Engineer: Which surface does this nanobody cover on YdeE, a putative transcriptional regulator?
Target: MTIQQHSGFYVVGVAARTDNTAERNGKGKIGEIWHRLLRDNLAAKIPNKLGIDLIAVYTDYEKDHSGQYTYLLGLPVSSIHNVPAKFVAKHIPGGRYAVVTSNRGPVTKVVPETWQRIWSMSVAELGGTRSFRADYEVYDQRSADPEKAQIEVYVGLR
Starting nanobody: QVQLVESGGGSVQAGGSLRLSCAASGVDGVILKMGWFRQAPGKQREFVAAIAMILNSTYYADSVKGRFTITRDNAKNTMYLQMDSLKPEDTAVYYCNALVMGFSGTSEKYWGQGTQVTVSS

Structure prediction before any mutation:
């Protein structure tokens, strides 16, 4: 686990409003968002792409991890100009982030496991107080095989 | 209920070609990966090729690299295996599988019934 500081950037993709209770109870939106992006190859239609890595964004928190938030799946972009109406743009603020690396394994297991670790960390262990402005997951080449995936979670700090 | 149906198997002479298809139906979720495995009599099922959806990555067993090509048609939930330069050693029952993430966020593998490929010398 490390602390990184970076400038802000935008992610463009498909988004939905949800919460962790709905996601655990089979009324969630995250699976549907992955389906929309992957089935229709919508990533190819995102303008101004900075690369091919997928970014999952948790933002617009009502409160903390127990409340509602917006989940967006998409790509980082150099500009939000001329974004088609079917896509949503979200800003990842510049600042400090705790970078928590998942174990290697099935993506559907290691991602939730990593969030459970994050939620169990003290402020000292995490390296700061969570800001709840934006958090994101990076799906780069290490996640290419969903059965042997490793991802990095960026947790926004105050 | 997820069902995988293979087709395109058959008999060919060494050096010939076959094209296998795997059609997925009843998918209530997201296909994350589809692949082909094969099993010769008396042997364990072995990996042949796969395609993973997150970054559109393809994977091949060393024994088939350069001879087999995996592709997919996302709109039809169908995966294809083009098998060229076939050898008697490729004789096996070929099974497709799919890794599906349900909308609840858990994943499960599904297997087809298999299609026989026989390559005679």
């Amino acid at each position: 686990m490390t602390i990184q500081q970076h400038s802000g950037f935008y992610v463009v993709g498909v988004a939905a409003r949800t919460d962790n209770t709905a996601e655990r109870n089979g009324k969630g939106k995250i699976g549907e968002i992955w389906h929309r992006l992957l089935r229709d190859n919508l990533a190819a239609k995102i303008p101004n792409k900075l690369g091919i890595d997928l970014i999952a964004v948790y933002t617009d928190y009502e409160k903390d991890h127990s409340g509602q938030y917006t989940y967006l799946l998409g790509l980082p972009v150099s500009s939000i100009h001329n974004v088609p109406a079917k896509f949503v743009a979200k800003h990842i603020p510049g600042g400090r982030y705790a970078v928590v690396t998942s174990n290697r394994g099935p993506v559907t297991k290691v991602v939730p496991e990593t969030w459970q670790r994050i939620w169990s960390m003290s402020v000292a262990e995490l390296g700061g107080t969570r800001s709840f402005r934006a958090d994101y997951e990076v799906y780069d080449q290490r996640s290419a095989d969903p059965e042997k995936a490793q991802i990095e979670v960026y947790v926004g700090l105050r | 209920q997820v069902q995988l149906v293979e087709s395109g198997g058959g008999s060919v002479q060494a050096g010939g070609s076959l094209r296998l298809s795997c059609a997925a139906s009843g998918v209530d979720g997201v296909i994350l990966k589809m692949g082909w495995f094969r099993q010769a009599p008396g042997k364990q099922r072995e990996f042949v090729a796969a395609i993973a959806m997150i970054l559109n990555s393809t994977y091949y067993a060393d024994s088939v690299k350069g001879r087999f090509t995996i592709t997919r048609d996302n709109a039809k939930n169908t995966m294809y295996l083009q098998m060229d330069s076939l050898k008697p050693e490729d004789t096996a029952v070929y099974y497709c599988n799919a890794l599906v993430m349900g909308f609840s966020g858990t994943s499960e593998k599904y297997w087809g019934q298999g299609t026989q490929v026989t390559v005679s010398s």

Analyst: It covers a helical face around target Trp34 and His35, a patch at Thr108, and an acidic loop from Asp140 to Glu147. Numbering is sequential along each chain, not an antibody scheme, and mutations always refer to the binder. The structures and binding effects, however plausible, are computed rather than measured.

Engineer: The first step combines p.Val30Thr, p.Leu32Phe and p.Phe103Arg. What happens?

Analyst: The predicted effect is strongly negative. Originally, Val30 rests against target Trp34 and His35, Leu32 against Pro146, and Phe103 against Gly31 and Glu32. The variant has no reliable placement, so its contacts cannot identify a culprit.

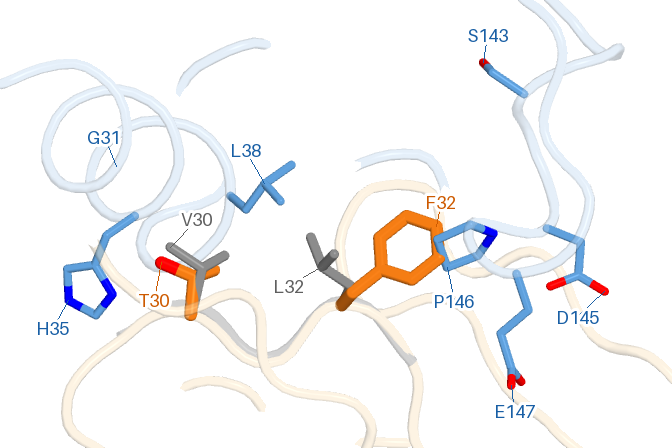
p.Val30Thr and p.Leu32Phe are overlaid on the earlier pose near target His35 and Pro146, with old side chains gray, new ones orange and target residues blue. Dashes in these pictures mark polar contacts in a single prediction; a bond that most other predictions lack is treated as absent in the text.

Engineer: What about p.Ser57Thr in CDR2?

Analyst: It is computed to be favorable. Serine only grazes target Gln141 and Ala144, whereas threonine packs against Ala144. Its extra methyl probably supplies that nonpolar contact. This becomes the best design so far.

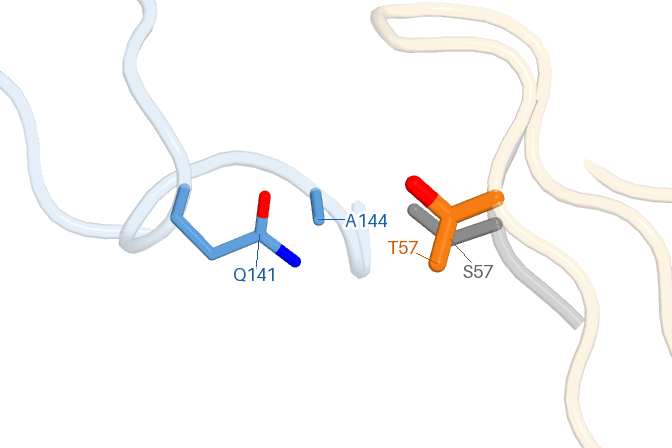
p.Ser57Thr is shown with target Gln141 and Ala144.

Engineer: And adding p.Lys33His, p.Leu55Tyr and p.Ser107Gly?

Analyst: That brings a large predicted loss. Lys33 forms salt bridges with target Asp145 and Glu147, Leu55 lies against Asp140 and Ala144, and Ser107 hydrogen-bonds to Thr108. The variant's pose is uncertain, but a mostly neutral histidine would replace lysine's charge poorly, and glycine has no hydroxyl.

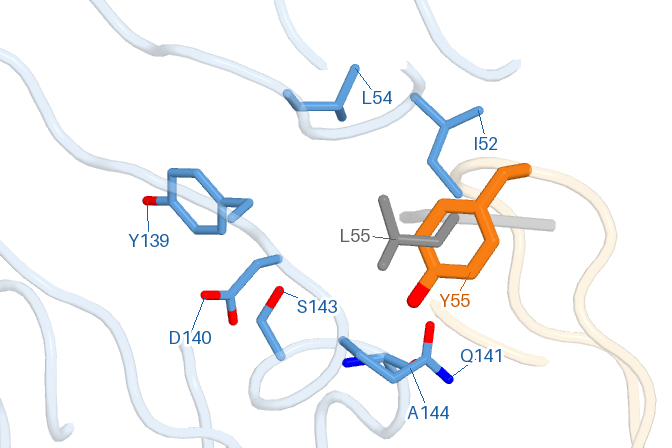
p.Leu55Tyr is overlaid on the earlier pose near target Asp140 and Ala144.

Engineer: How do p.Leu32Gln, p.Leu99His and p.Lys109Ile fare?

Analyst: The modelled interface deteriorates sharply, leaving no trustworthy pose. Both binder leucines normally cover target Pro146, while Lys109 pairs with Glu147. Polar replacements around the proline ring, the missing charge, or both could be responsible.

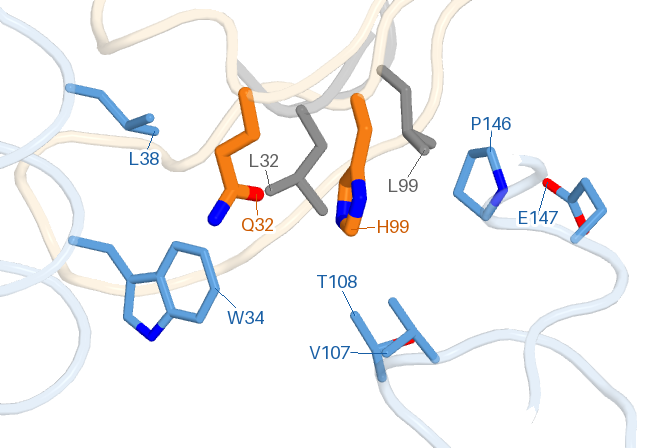
p.Leu32Gln and p.Leu99His appear with target Trp34, Pro146 and Glu147.

Engineer: What does p.Ser107Glu do alone?

Analyst: It is predicted to be very harmful. This CDR3 serine sits against target Thr108 and hydrogen-bonds to it; with glutamate, the binder cannot be placed with confidence. I infer that the spot suits a small hydroxyl better than a long, charged side chain.

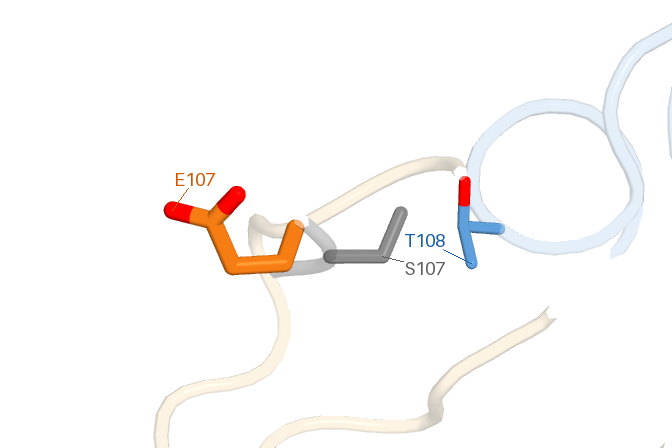
p.Ser107Glu is shown beside target Thr108.

Engineer: Next come p.Met53Leu, p.Asn56Gln and p.Gly105Leu.

Analyst: The modelled interface improves, and all three carry forward. Gly105 in CDR3 only skims target Thr108, but leucine reaches Ile30, a natural hydrophobic partner. In CDR2, position 53 still just brushes target Leu38, and position 56 now grazes Leu38 as well as Asn41. Leu105 is a plausible contributor, though its effect is not isolated.

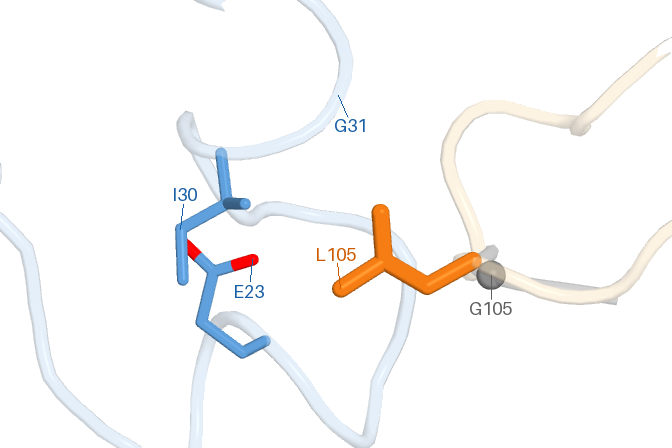
p.Gly105Leu appears with target Glu23, Ile30 and Gly31.

Engineer: What follows from p.Lys33Arg, p.Leu55Ile and p.Leu105Ala?

Analyst: They are computed to be highly unfavorable. Arginine keeps both salt bridges, and isoleucine keeps target Asp140 and Ala144 while adding Gln141. Alanine, however, no longer reaches Ile30, and the binder's framework Asn74 loses its packing and backbone hydrogen bond with target Arg39. Those losses may outweigh what remains.

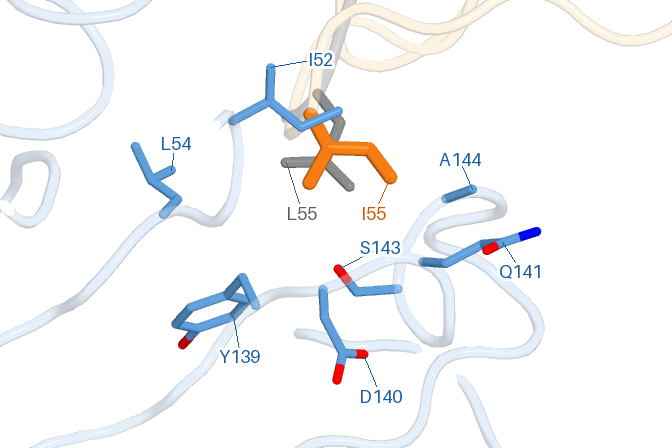
p.Leu55Ile is shown with target Asp140, Gln141 and Ala144.

Engineer: And p.Thr58Leu, p.Tyr59Phe and p.Phe103Trp?

Analyst: The predicted effect is positive, giving a new best design so far. Tryptophan's larger ring keeps target Gly31 and Glu32 and extends to His35. Position 59 trades a hydrogen bond to the target's Asp145 backbone for packing on Ala144 and Asp145. Binder Gln56 settles against Asn41, while position 58 makes no lasting contact either way. Broader packing may explain this shared result.

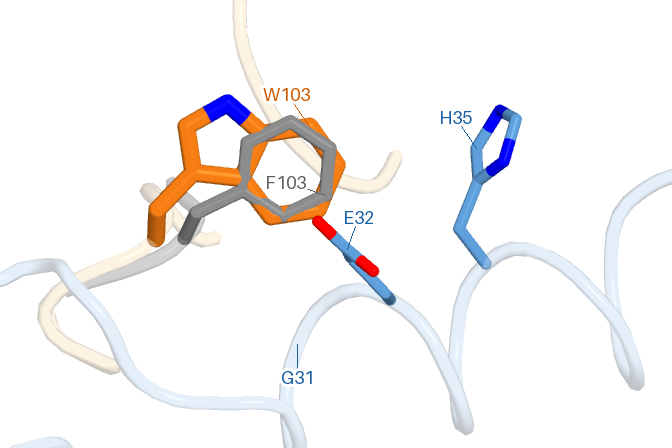
p.Phe103Trp appears with target Gly31, Glu32 and His35.

Engineer: What about p.Leu53Val, p.Leu55Tyr and p.Lys109Gly?

Analyst: The predicted loss is large. Valine retains the contact Leu53 now makes with target Leu38. Tyrosine spreads further than leucine, hydrogen-bonding to target Asp53 and the backbone from Tyr139 to Gln141. But glycine gives up the Glu147 salt bridge, and binder Ile54, Gln56 and Phe59 each lose a contact. Extra hydrogen bonds at one position need not improve the whole.

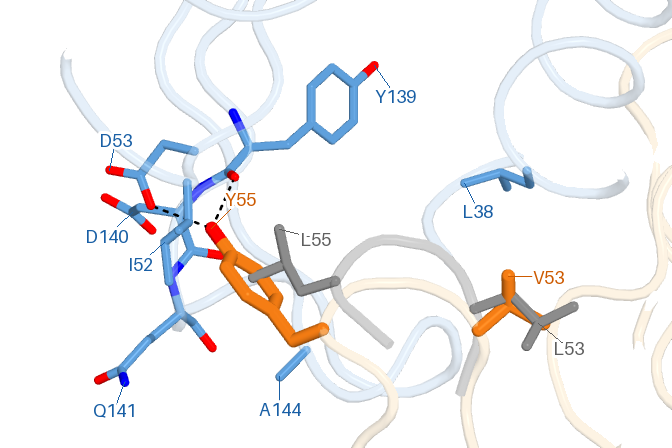
p.Leu55Tyr and p.Leu53Val are shown with target Leu38, Asp53 and Tyr139.

Engineer: Does p.Thr106Ile change anything?

Analyst: It is predicted to be harmless but no help, and is not kept. Threonine hardly meets target Thr108, and isoleucine finds no steady partner, which may explain the indifference.

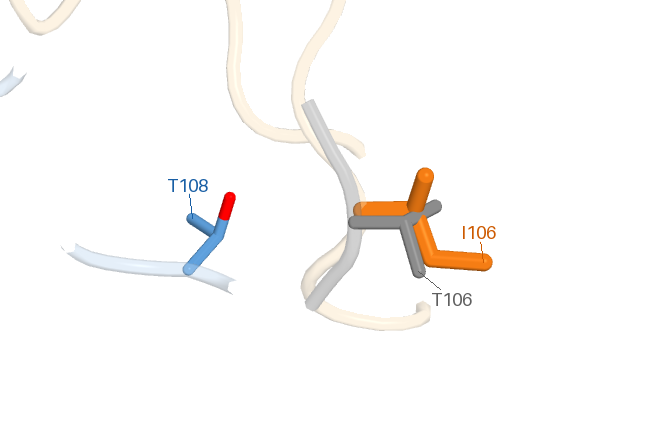
p.Thr106Ile appears beside target Thr108.

Engineer: And p.Val30Thr by itself?

Analyst: The predicted effect is neutral, so valine stays. Valine packs against target Trp34 and His35; the similarly shaped threonine packs against His35 and Leu38. It and binder Gly29 also gain hydrogen bonds to His35. This points to the other mutations, or the combination, in the first step, although the background differs.

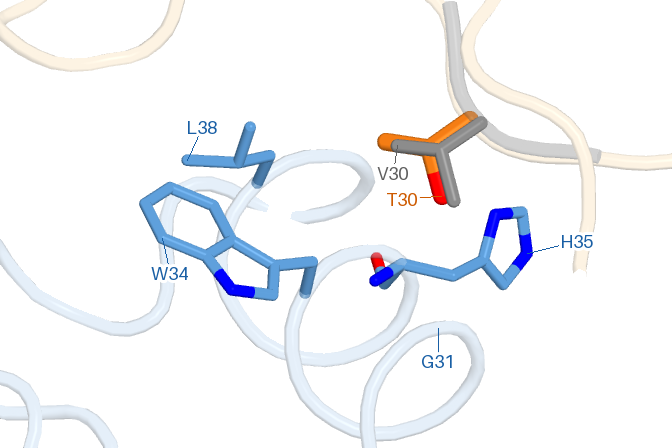
p.Val30Thr is shown with target Trp34, His35 and Leu38.

Engineer: How about p.Ile54Val, p.Leu105Phe and p.Ser107His?

Analyst: Together they are computed to be unfavorable. Valine preserves packing on target Trp34 and Tyr139, and phenylalanine preserves Ile30. Histidine leaves Thr108 for target Pro106, forfeiting the hydrogen bond. That fits a preference for serine, without clearing the other mutations.

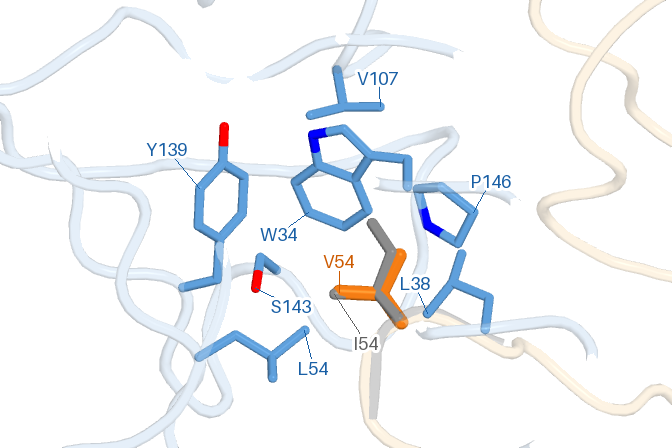
p.Ile54Val appears with target Trp34, Tyr139 and Pro146.

Engineer: What does p.Gln56Thr do?

Analyst: The modelled interface is about as good as before, and glutamine remains. The shorter threonine loses target Asn41, and binder Asn74 stops packing against Arg39, so neither contact seems decisive.

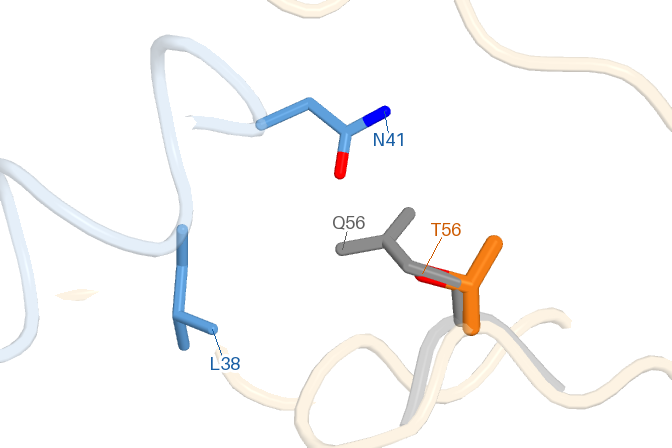
p.Gln56Thr is shown near target Leu38 and Asn41.

Engineer: And p.Ile31Met, p.Ile54Leu and p.Phe59Val?

Analyst: They are predicted to be very harmful. Position 31 stays at the fringe of target Leu38. Leu54 keeps target Trp34 but swaps Tyr139 for Pro146, and Val59 loses Ala144 and Asp145. Altered branching at 54 or shorter reach at 59 could be the cause.

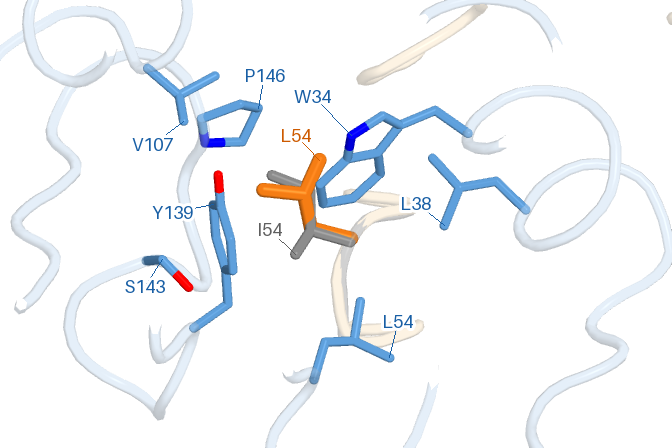
p.Ile54Leu appears with target Trp34, Tyr139 and Pro146.

Engineer: What about p.Gly29Asp, p.Leu53Glu and p.Lys109Ser?

Analyst: The modelled interface deteriorates greatly. Position 29 still only skims target His35, glutamate loosens the contact with Leu38, and serine loses the Glu147 salt bridge. Binder Ile54, Gln56 and Asn74 shed contacts too, though Leu55 and Leu99 gain some. Adding acids while removing a lysine probably suits this acidic site poorly.

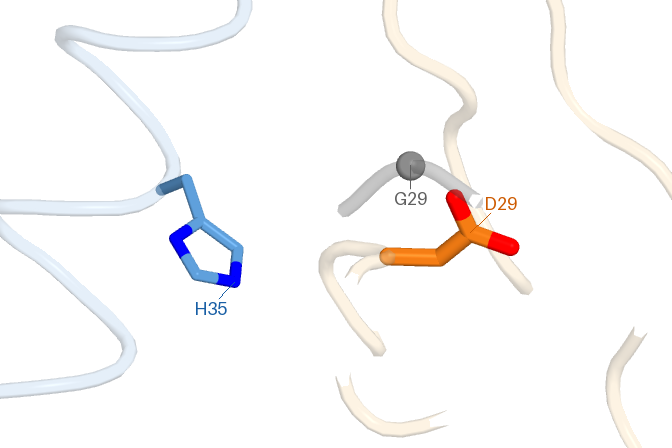
p.Gly29Asp is shown beside target His35.

Engineer: Which design comes out best overall?

Analyst: The one carrying p.Met53Leu, p.Asn56Gln, p.Ser57Thr, p.Thr58Leu, p.Tyr59Phe, p.Phe103Trp and p.Gly105Leu. It has a confidently modelled interface and a large predicted gain over the start.
Final nanobody: QVQLVESGGGSVQAGGSLRLSCAASGVDGVILKMGWFRQAPGKQREFVAAIALILQTLFYADSVKGRFTITRDNAKNTMYLQMDSLKPEDTAVYYCNALVMGWSLTSEKYWGQGTQVTVSS

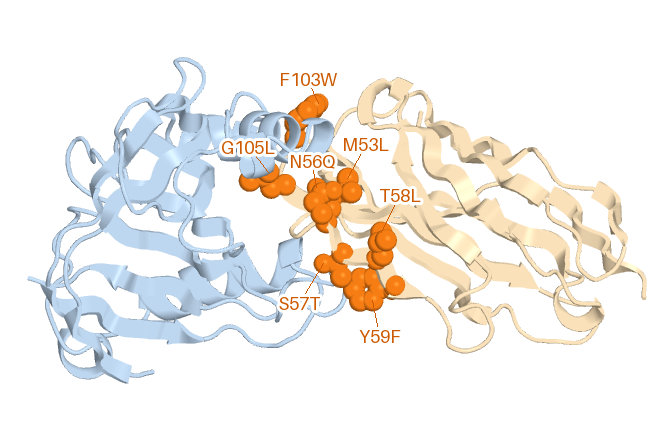
The final complex shows the target in pale blue, the binder in pale orange, and side chains differing from the start as orange spheres.

Engineer: So what does this target want from a binder?

Analyst: The predictions favor binder lysines at 33 and 109 facing target Asp145 and Glu147, leucines at 32 and 99 over Pro146, and a small hydroxyl at 107 against Thr108. Around these, they favor packing: binder Ile54 and Met101 on target Trp34, Leu53 on Leu38, Leu105 on Ile30, Trp103 reaching His35, and Leu55, Thr57 and Phe59 around Ala144. Binder positions 30, 56 and 106 tolerate the single substitutions tried.

The clearest thing to avoid is glutamate at 107. The predictions also discourage removing the lysines or shrinking 59 and 105, though that evidence comes from combined mutations.